Engineer: A loop proline lies where our nanobody's first two CDRs meet its target, a DUF5666 domain-containing protein from Gemmatimonadetes.

The target is: MIRFLTRRDAVRTFPGLGALSILLLVPGHAFAQAHPNPATPDSLRQIQTMEPRIGPPGTEVSLYTENIPLQARVVVGLGAIGTGFEELGTGDQGEFGEIGATVSVPETATWDRAVVFIIFNGNFAPTGLSDPFHVTDEAGRIQRTGMIAGQENGCVTFEDRDGYAYTLAGNLGDAATGDYLIVEGAASRSVACPHADTIEVDRMEETEPFERPGPEPFR

The starting nanobody is: QVQLVESGGGLVQAGGSLRLSCAASGSIFSISFMGWYRQAPGKQRDFLAVIINGAFTFYADSVKGRFTISRDNAKNTAYLQMNSLKVEDTAVYYCAANLLSDPDKMYWGQGTQVTVSS

Co-folded model of the target and the binder:
Amino acid sequence: MIRFLTRRDAVRTFPGLGALSILLLVPGHAFAQAHPNPATPDSLRQIQTMEPRIGPPGTEVSLYTENIPLQARVVVGLGAIGTGFEELGTGDQGEFGEIGATVSVPETATWDRAVVFIIFNGNFAPTGLSDPFHVTDEAGRIQRTGMIAGQENGCVTFEDRDGYAYTLAGNLGDAATGDYLIVEGAASRSVACPHADTIEVDRMEETEPFERPGPEPFR
Amino acid sequence: QVQLVESGGGLVQAGGSLRLSCAASGSIFSISFMGWYRQAPGKQRDFLAVIINGAFTFYADSVKGRFTISRDNAKNTAYLQMNSLKVEDTAVYYCAANLLSDPDKMYWGQGTQVTVSS
């Protein structure tokens, strides 16, 4: 179940402040149009706020953005790269383009792959994309398959099979650049290294080398 | 401006495969996504698949596992590989694209007919 924050929803959220709730929608909306964020490189608007960024199935995630051009209807979905998506809900934008939603991570989401939230218009054209969300198990851990891409200044960069980058922390043993690994550990975020998404590795194993899909998927 | 030209449609028996192509021309570096849609007679246009930035793909549940979208940036062409085709896949298939400069406007191809016989 999902609730979109629109002008109408904001009024219903504050029943004791009926007239004042309506006033909040009018003044703030004019300022939201003055400086819309540009699209992400090549295509989509980035969803401006996603909180939290990590959690197990059932986690309630607050999404907010106001940089998406006005649409007649919006749909929020969740999916991993190269998969289908699960529709989480539908609704309308606010009159100045604001979209606010609280959505739940579905029970079907698994810990072994990052997911993204996607905003579609009524034609299912994508208009917004989130940063990765990390679905955990009940102990706050994730699993990722990938490769150590580099080590620099005490920071170990890991690139997963989907192309997302992480910092690996914890005891990495003899792991070295070019090693293909399945890593497990607590998911966190840190500013100590270039990649804020961090895995506090507590288990790892070697895996077979893999290649990400290239630009010519068929012959 | 972007122009889209679909090809690869035709008649195929149920269980068969087809590969659709969508060649893009014009301001192709401003395309934010490419997607495939279909419309059967008397029905609304259905979303099938989208590819974003040449790598991020998403599918409608009705085609997940059977259809694969891809893009060849060197050829400025998107593809839809359709496997395990069913009679209910019979429709006109449309390619669509969206420009970064005008994200509210969809550009559509002319469509290509796919007919799946039993």
């Amino acid at each position: 179940m999902i609730r979109f924050l629109t002008r109408r929803d904001a009024v219903r959220t504050f029943p004791g402040l009926g007239a004042l709730s309506i006033l909040l929608l009018v003044p703030g909306h004019a300022f939201a149009q003055a400086h819309p964020n540009p699209a992400t490189p090549d295509s989509l608007r980035q969803i401006q706020t996603m909180e939290p960024r990590i959690g197990p199935p059932g986690t309630e995630v607050s999404l907010y953005t106001e940089n998406i051009p006005l649409q007649a209807r919006v749909v929020v979905g969740l999916g991993a790269i190269g998969t289908g998506f699960e529709e989480l809900g539908t609704g309308d934008q606010g009159e100045f383009g604001e979209i606010g939603a609280t959505v739940s991570v579905p029970e079907t989401a698994t810990w072994d792959r990052a997911v993204v939230f996607i905003i579609f218009n009524g034609n299912f054209a994508p208009t917004g994309l989130s940063d990765p969300f990390h679905v955990t198990d009940e102990a706050g851990r994730i699993q990722r398959t990938g490769m150590i891409a580099g080590q620099e200044n005490g920071c170990v960069t890991f690139e997963d099979r989907d192309g997302y980058a992480y910092t690996l922390a914890g005891n990495l043993g003899d792991a070295a650049t070019g090693d293909y690994l399945i890593v497990e550990g607590a998911a966190s975020r840190s500013v100590a290294c270039p990649h804020a998404d961090t895995i506090e590795v507590d288990r790892m194993e070697e895996t077979e080398p893999f290649e990400r899909p290239g630009p010519e998927p068929f012959r | 401006q972007v122009q889209l030209v679909e090809s690869g449609g035709g008649l195929v028996q149920a269980g068969g495969s087809l590969r659709l192509s969508c060649a893009a021309s014009g301001s192709i570096f401003s395309i934010s996504f490419m997607g495939w849609y279909r419309q059967a007679p008397g029905k609304q246009r259905d979303f099938l698949a989208v590819i974003i930035n040449g790598a991020f793909t998403f599918y409608a549940d009705s085609v997940k596992g059977r259809f694969t979208i891809s893009r060849d940036n060197a050829k400025n062409t998107a593809y839809l590989q359709m496997n395990s085709l069913k009679v209910e896949d019979t429709a006109v298939y449309y390619c669509a694209a969206n420009l970064l400069s005008d994200p509210d406007k969809m550009y559509w191809g002319q469509g290509t007919q796919v007919t799946v016989s039993s």

How do they fit together?

Analyst: Every structure and binding effect here is computed, not measured. Numbering runs sequentially along each chain, without an antibody scheme. That proline, target Pro126, meets binder Phe33, Val50 and Ile52, while binder Phe56 and Phe58 in CDR2 cover a hydrophobic patch.

Engineer: The first round is Tyr59→Leu in CDR2, where the tyrosine grazes target Gly84 and Phe85. What happens?

Analyst: Predicted binding is about the same, so Tyr59 stays. The pose shifts and leucine only brushes target Phe85, suggesting that neither side chain contributes much at this stage.

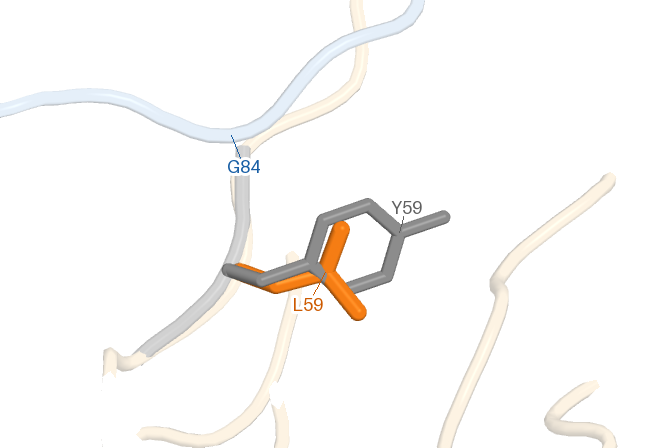
Tyr59→Leu near target Gly84, with the old binder laid onto the new pose, the old side chain gray, the new one orange and target residues blue. These views use one predicted model apiece and draw its polar contacts as dashes; a bond that most other predictions lack is treated as absent in the text.

Engineer: What about Phe33→Leu + Asp104→Asn? Phe33 in CDR1 rests on target Ala125 and Pro126, and Asp104 in CDR3 skims target Pro69.

Analyst: The pair is predicted to weaken binding and is dropped. No reliable pose emerges. Losing the aromatic ring against proline may matter, but neither mutation is isolated.

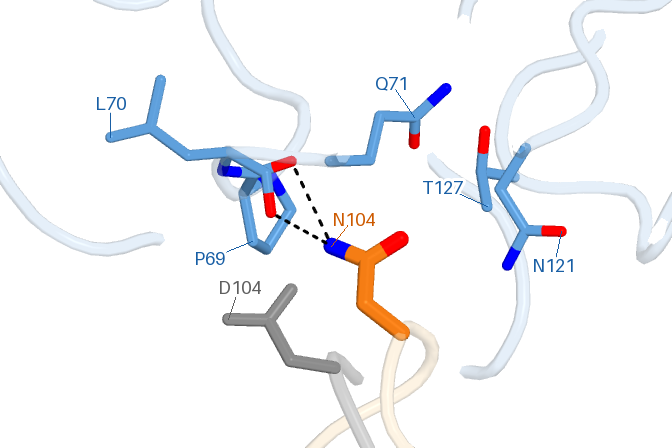
Asp104→Asn near target Pro69, Leu70 and Gln71.

Engineer: And Ser32→Asn in CDR1, where serine lies against target Ser43?

Analyst: Modelled binding holds level, and serine stays. Asparagine hydrogen-bonds to target Ser43, perhaps merely replacing a bond to water.

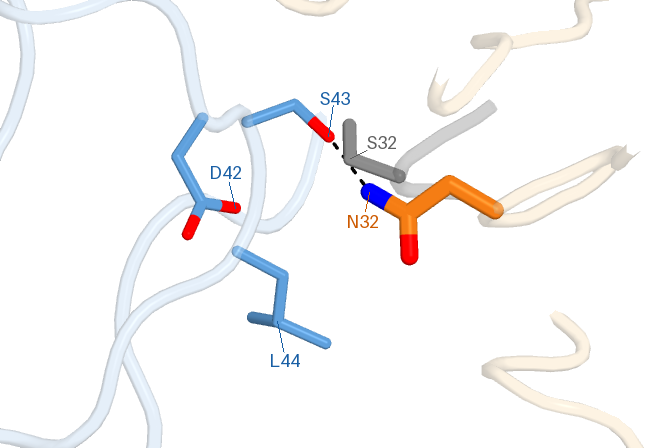
Ser32→Asn beside target Asp42, Ser43 and Leu44.

Engineer: Next is Phe33→Trp + Phe58→Asn. Phe33 covers target Ala125 and Pro126, and Phe58 covers target Phe85 and Ile118.

Analyst: Together they are predicted to weaken binding, so we keep the starting design. The pose is too uncertain to read contacts from, and either ring replacement could be responsible.

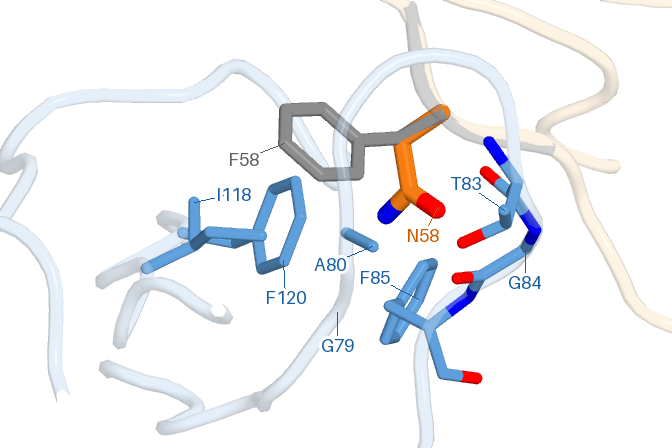
Phe58→Asn laid onto the earlier pose, near target Gly79, Phe85 and Ile118.

Engineer: What does Asp104→Phe do, given the aspartate's glancing contact with target Pro69?

Analyst: It leaves predicted binding essentially unchanged and is not kept. In a shifted pose, the ring settles on target Pro69, while binder Leu100 and Pro103 engage target Asp42. The contacts don't explain why this brings no gain.

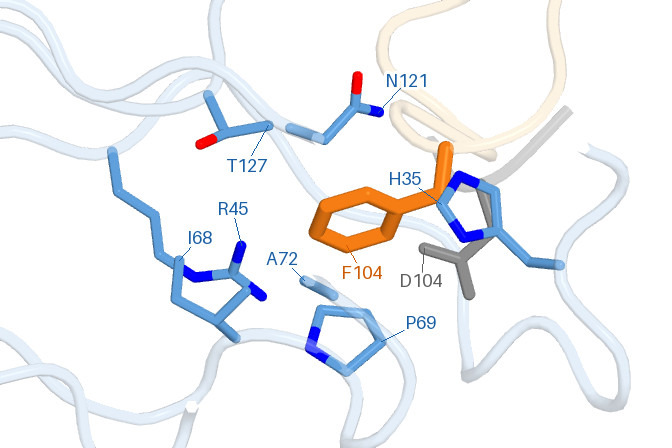
Asp104→Phe near target Arg45 and Pro69, with the old binder laid onto the new pose.

Engineer: How about Phe33→Arg, replacing the ring on target Ala125 and Pro126?

Analyst: Arginine is predicted to weaken binding and is set aside. There is no dependable pose, but a charged side chain probably suits those nonpolar residues poorly.

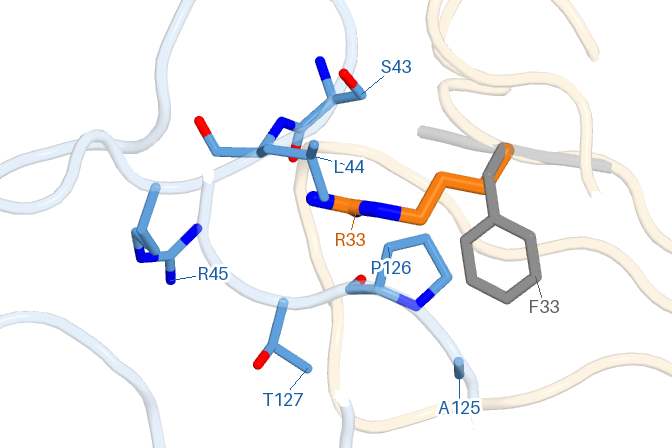
Phe33→Arg laid onto the earlier pose, near target Arg45, Ala125 and Pro126.

Engineer: And Phe33→Trp alone, at that same contact with target Ala125 and Pro126?

Analyst: This is predicted to strengthen binding and becomes the best design so far. The pose shifts, and tryptophan keeps both contacts while hydrogen-bonding to the backbone of target Pro126. Its ring NH, which phenylalanine lacks, probably explains the gain. That also points to Phe58→Asn as the liability in the earlier pair.

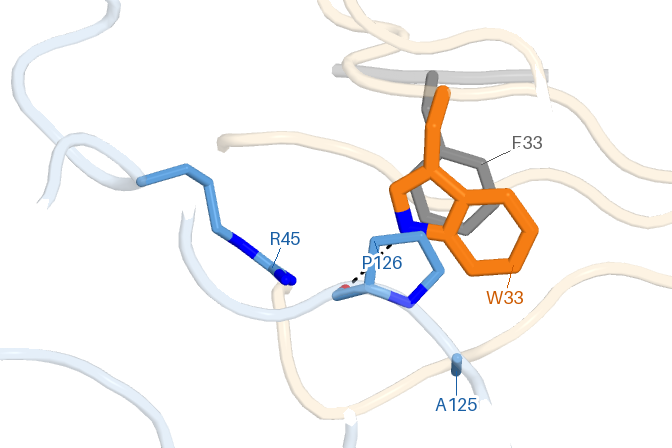
Phe33→Trp with target Arg45, Ala125 and Pro126.

Engineer: On that design comes Phe56→Ile. The phenylalanine now touches target Ile81, Val116, Leu129 and Tyr164.

Analyst: The prediction is stronger binding, so Ile56 is carried forward. Isoleucine retains only target Leu129, so the contacts don't explain the gain. A compact side chain may let CDR2 settle more comfortably.

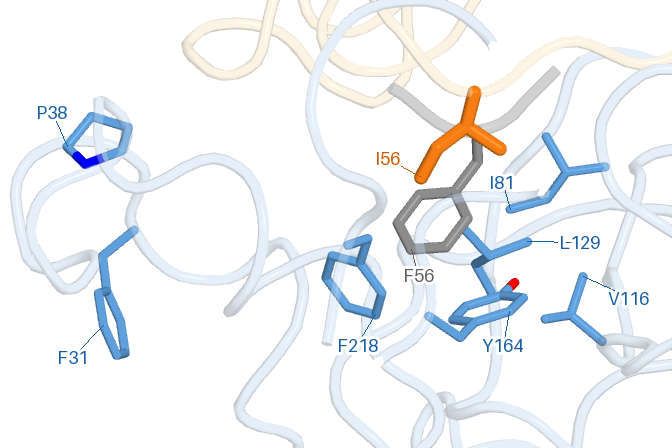
Phe56→Ile among target Ile81, Val116, Leu129 and Tyr164.

Engineer: In CDR3, what about Asn98→Glu + Leu100→Pro? Asn98 hydrogen-bonds to target Arg45, and Leu100 brushes target Thr40, Pro41, Leu44 and Arg45.

Analyst: The pair is predicted to strengthen binding, and both join the best design so far. With a shift in pose, Glu98 forms a salt bridge to target Arg45, while Pro100 has no consistent partner. Charge pairing may help, as may proline stiffening the loop, but their effects can't be separated.

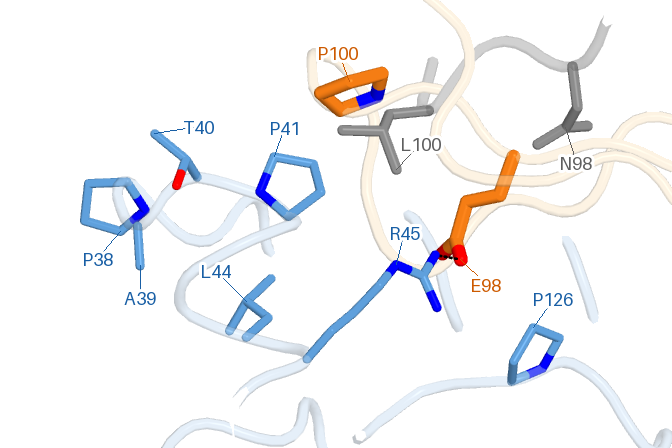
Asn98→Glu + Leu100→Pro near target Pro41, Leu44 and Arg45.

Engineer: The next round is Ile56→Leu + Leu99→Ile + Asp102→Gln. Ile56 now meets target Ile81, Pro217 and Phe218, while the two CDR3 residues make no lasting contact.

Analyst: Binding is predicted to weaken, and none is kept. Leu56 meets target Ala39, Ala80, Ile81 and Leu129, and the other two remain unengaged. As the pose shifts, binder Thr57 loses its backbone bond to target Gly82 and binder Phe58 leaves target Val116, though other contacts form. A displaced CDR2 could be the cause, but no single mutation can be blamed.

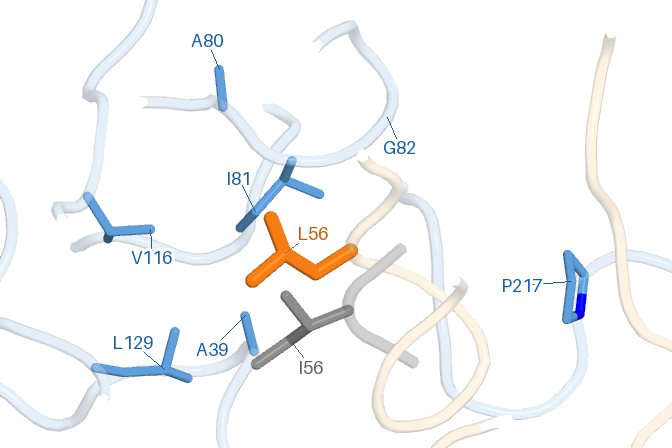
Ile56→Leu near target Ala80, Ile81, Leu129 and Pro217.

Engineer: And Asn53→Asp in CDR2, where asparagine just reaches target Asp42 and Pro217?

Analyst: Computed binding hardly moves, so Asn53 remains. The pose shifts and aspartate finds no stable partner, suggesting that those light contacts matter little here.

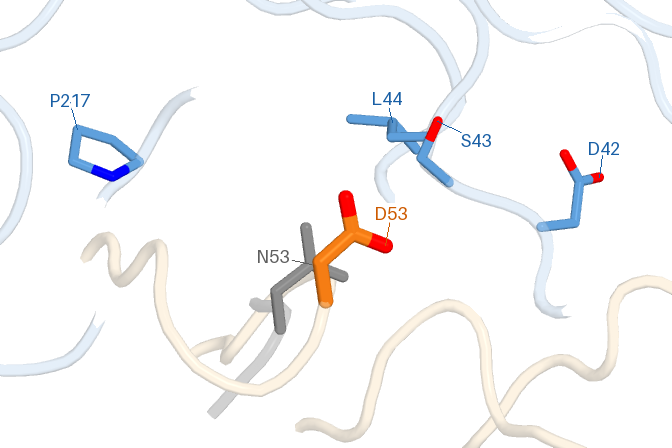
Asn53→Asp near target Asp42, Ser43, Leu44 and Pro217.

Engineer: What of Phe58→Arg + Tyr59→Phe + Asp104→Lys? Phe58 sits on target Gly79, Ile81, Val116 and Ile118. Tyr59 lies along target Gly82 and Thr83, bonding backbone to backbone with the latter, and Asp104 rests on target Pro69.

Analyst: They are predicted to weaken binding greatly and are discarded. The nanobody takes a different pose, with Arg58 pairing with target Glu87 and touching target Phe85, Phe120 and Phe124. Binder Phe59 and Lys104 have no persistent contact. A charge probably fits the hydrophobic patch badly, though the other mutations may contribute.

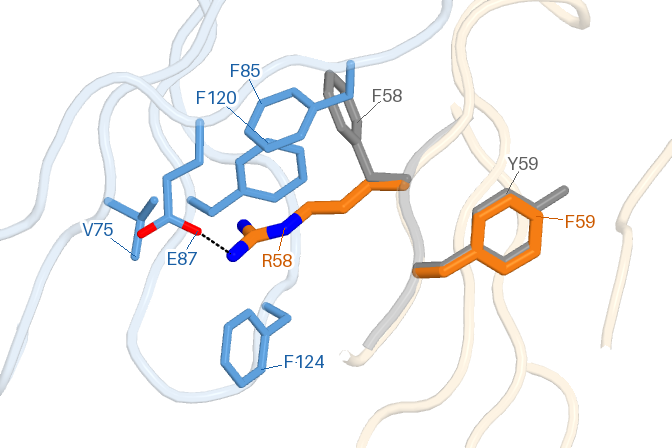
Phe58→Arg + Tyr59→Phe near target Phe85, Glu87 and Phe124, with the old binder laid onto the new pose.

Engineer: And Phe58→Trp + Tyr59→Glu, starting from those same contacts on the target's patch and its Gly82 and Thr83?

Analyst: Much weaker binding is predicted, so neither stays. In a shifted pose, Trp58 touches target Gly79, Phe85 and Ile118, leaving Ile81 and Val116, while binder Glu59 disengages. The larger ring, the new charge or both may unseat this stretch.

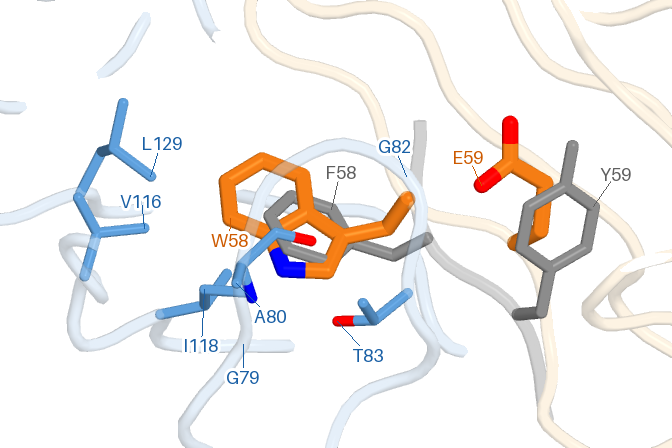
Phe58→Trp + Tyr59→Glu near target Gly79, Thr83, Val116 and Ile118.

Engineer: How about Ser32→Val + Ala55→Ser + Asp104→Asn? Ser32 grazes target Arg45, Ala55 in CDR2 grazes target Pro217, and Asp104 rests on target Pro69.

Analyst: This combination is predicted to strengthen binding and becomes the best design so far. Val32 nestles against target Leu44, Ser55 skims target Pro215 and Pro217, and Asn104 stays on target Pro69. Binder Asn53 gains contact with target Ser43 and a hydrogen bond to the backbone of target Leu44. Valine's nonpolar contact is a plausible contributor, but it isn't isolated.

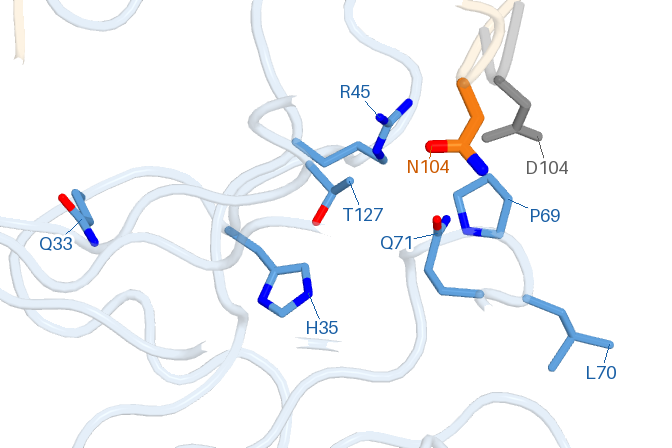
Asp104→Asn near target Arg45, Pro69 and Gln71.

Engineer: What does Ile56→Thr do, with isoleucine against target Ile81 and Pro217?

Analyst: Predicted binding is comparable, and isoleucine stays. Threonine holds on to target Ile81, and binder Ser30 picks up target Asp42. Isoleucine and threonine both branch at the beta carbon, so shape may matter more here than hydrophobicity.

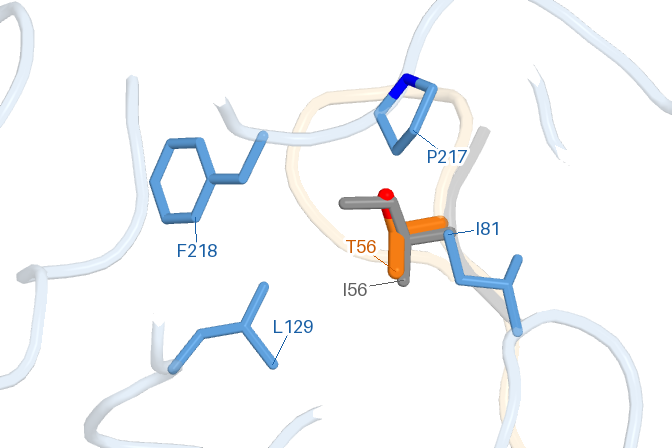
Ile56→Thr near target Ile81, Leu129, Pro217 and Phe218.

Engineer: Which design comes out best overall?

Analyst: The one carrying Ser32→Val + Phe33→Trp + Ala55→Ser + Phe56→Ile + Asn98→Glu + Leu100→Pro + Asp104→Asn. It is predicted to bind far more strongly than the start, with a confidently modelled interface.

Its sequence is: QVQLVESGGGLVQAGGSLRLSCAASGSIFSIVWMGWYRQAPGKQRDFLAVIINGSITFYADSVKGRFTISRDNAKNTAYLQMNSLKVEDTAVYYCAAELPSDPNKMYWGQGTQVTVSS

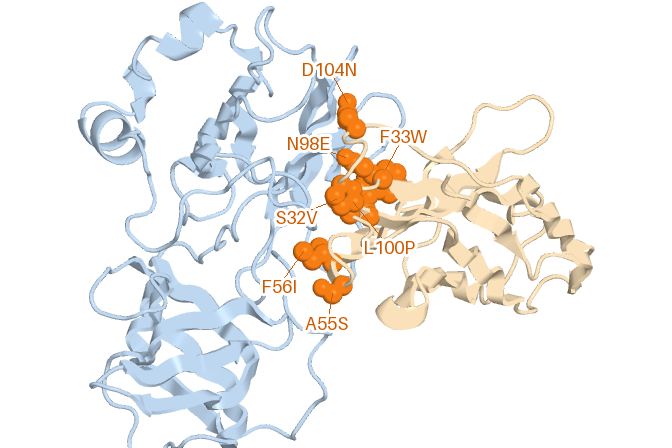
The final complex, with the target pale blue, the binder pale orange and side chains that differ from the start as orange spheres.

Engineer: So what does this target want from a binder?

Analyst: The predictions favor tryptophan at binder position 33, covering target Pro126 and bonding to its backbone, and a compact, beta-branched residue at binder position 56. Single mutations support both.

Combined mutations suggest keeping binder Phe58 on the target's Ile81, Val116 and Ile118 patch, with binder Glu98 opposite target Arg45 and binder Val32 against target Leu44. In the model, binder Thr57 and Tyr59 also pair backbones with target Gly82 and Thr83, while the binder's framework Tyr37 and Phe47 hold target Phe124.

The predictions disfavor arginine at binder position 33 and bulky phenylalanine at 56. Less certainly, they argue against polar, charged or larger replacements for Phe58, and against changes that pull CDR2 out of line with the target's Gly82 loop.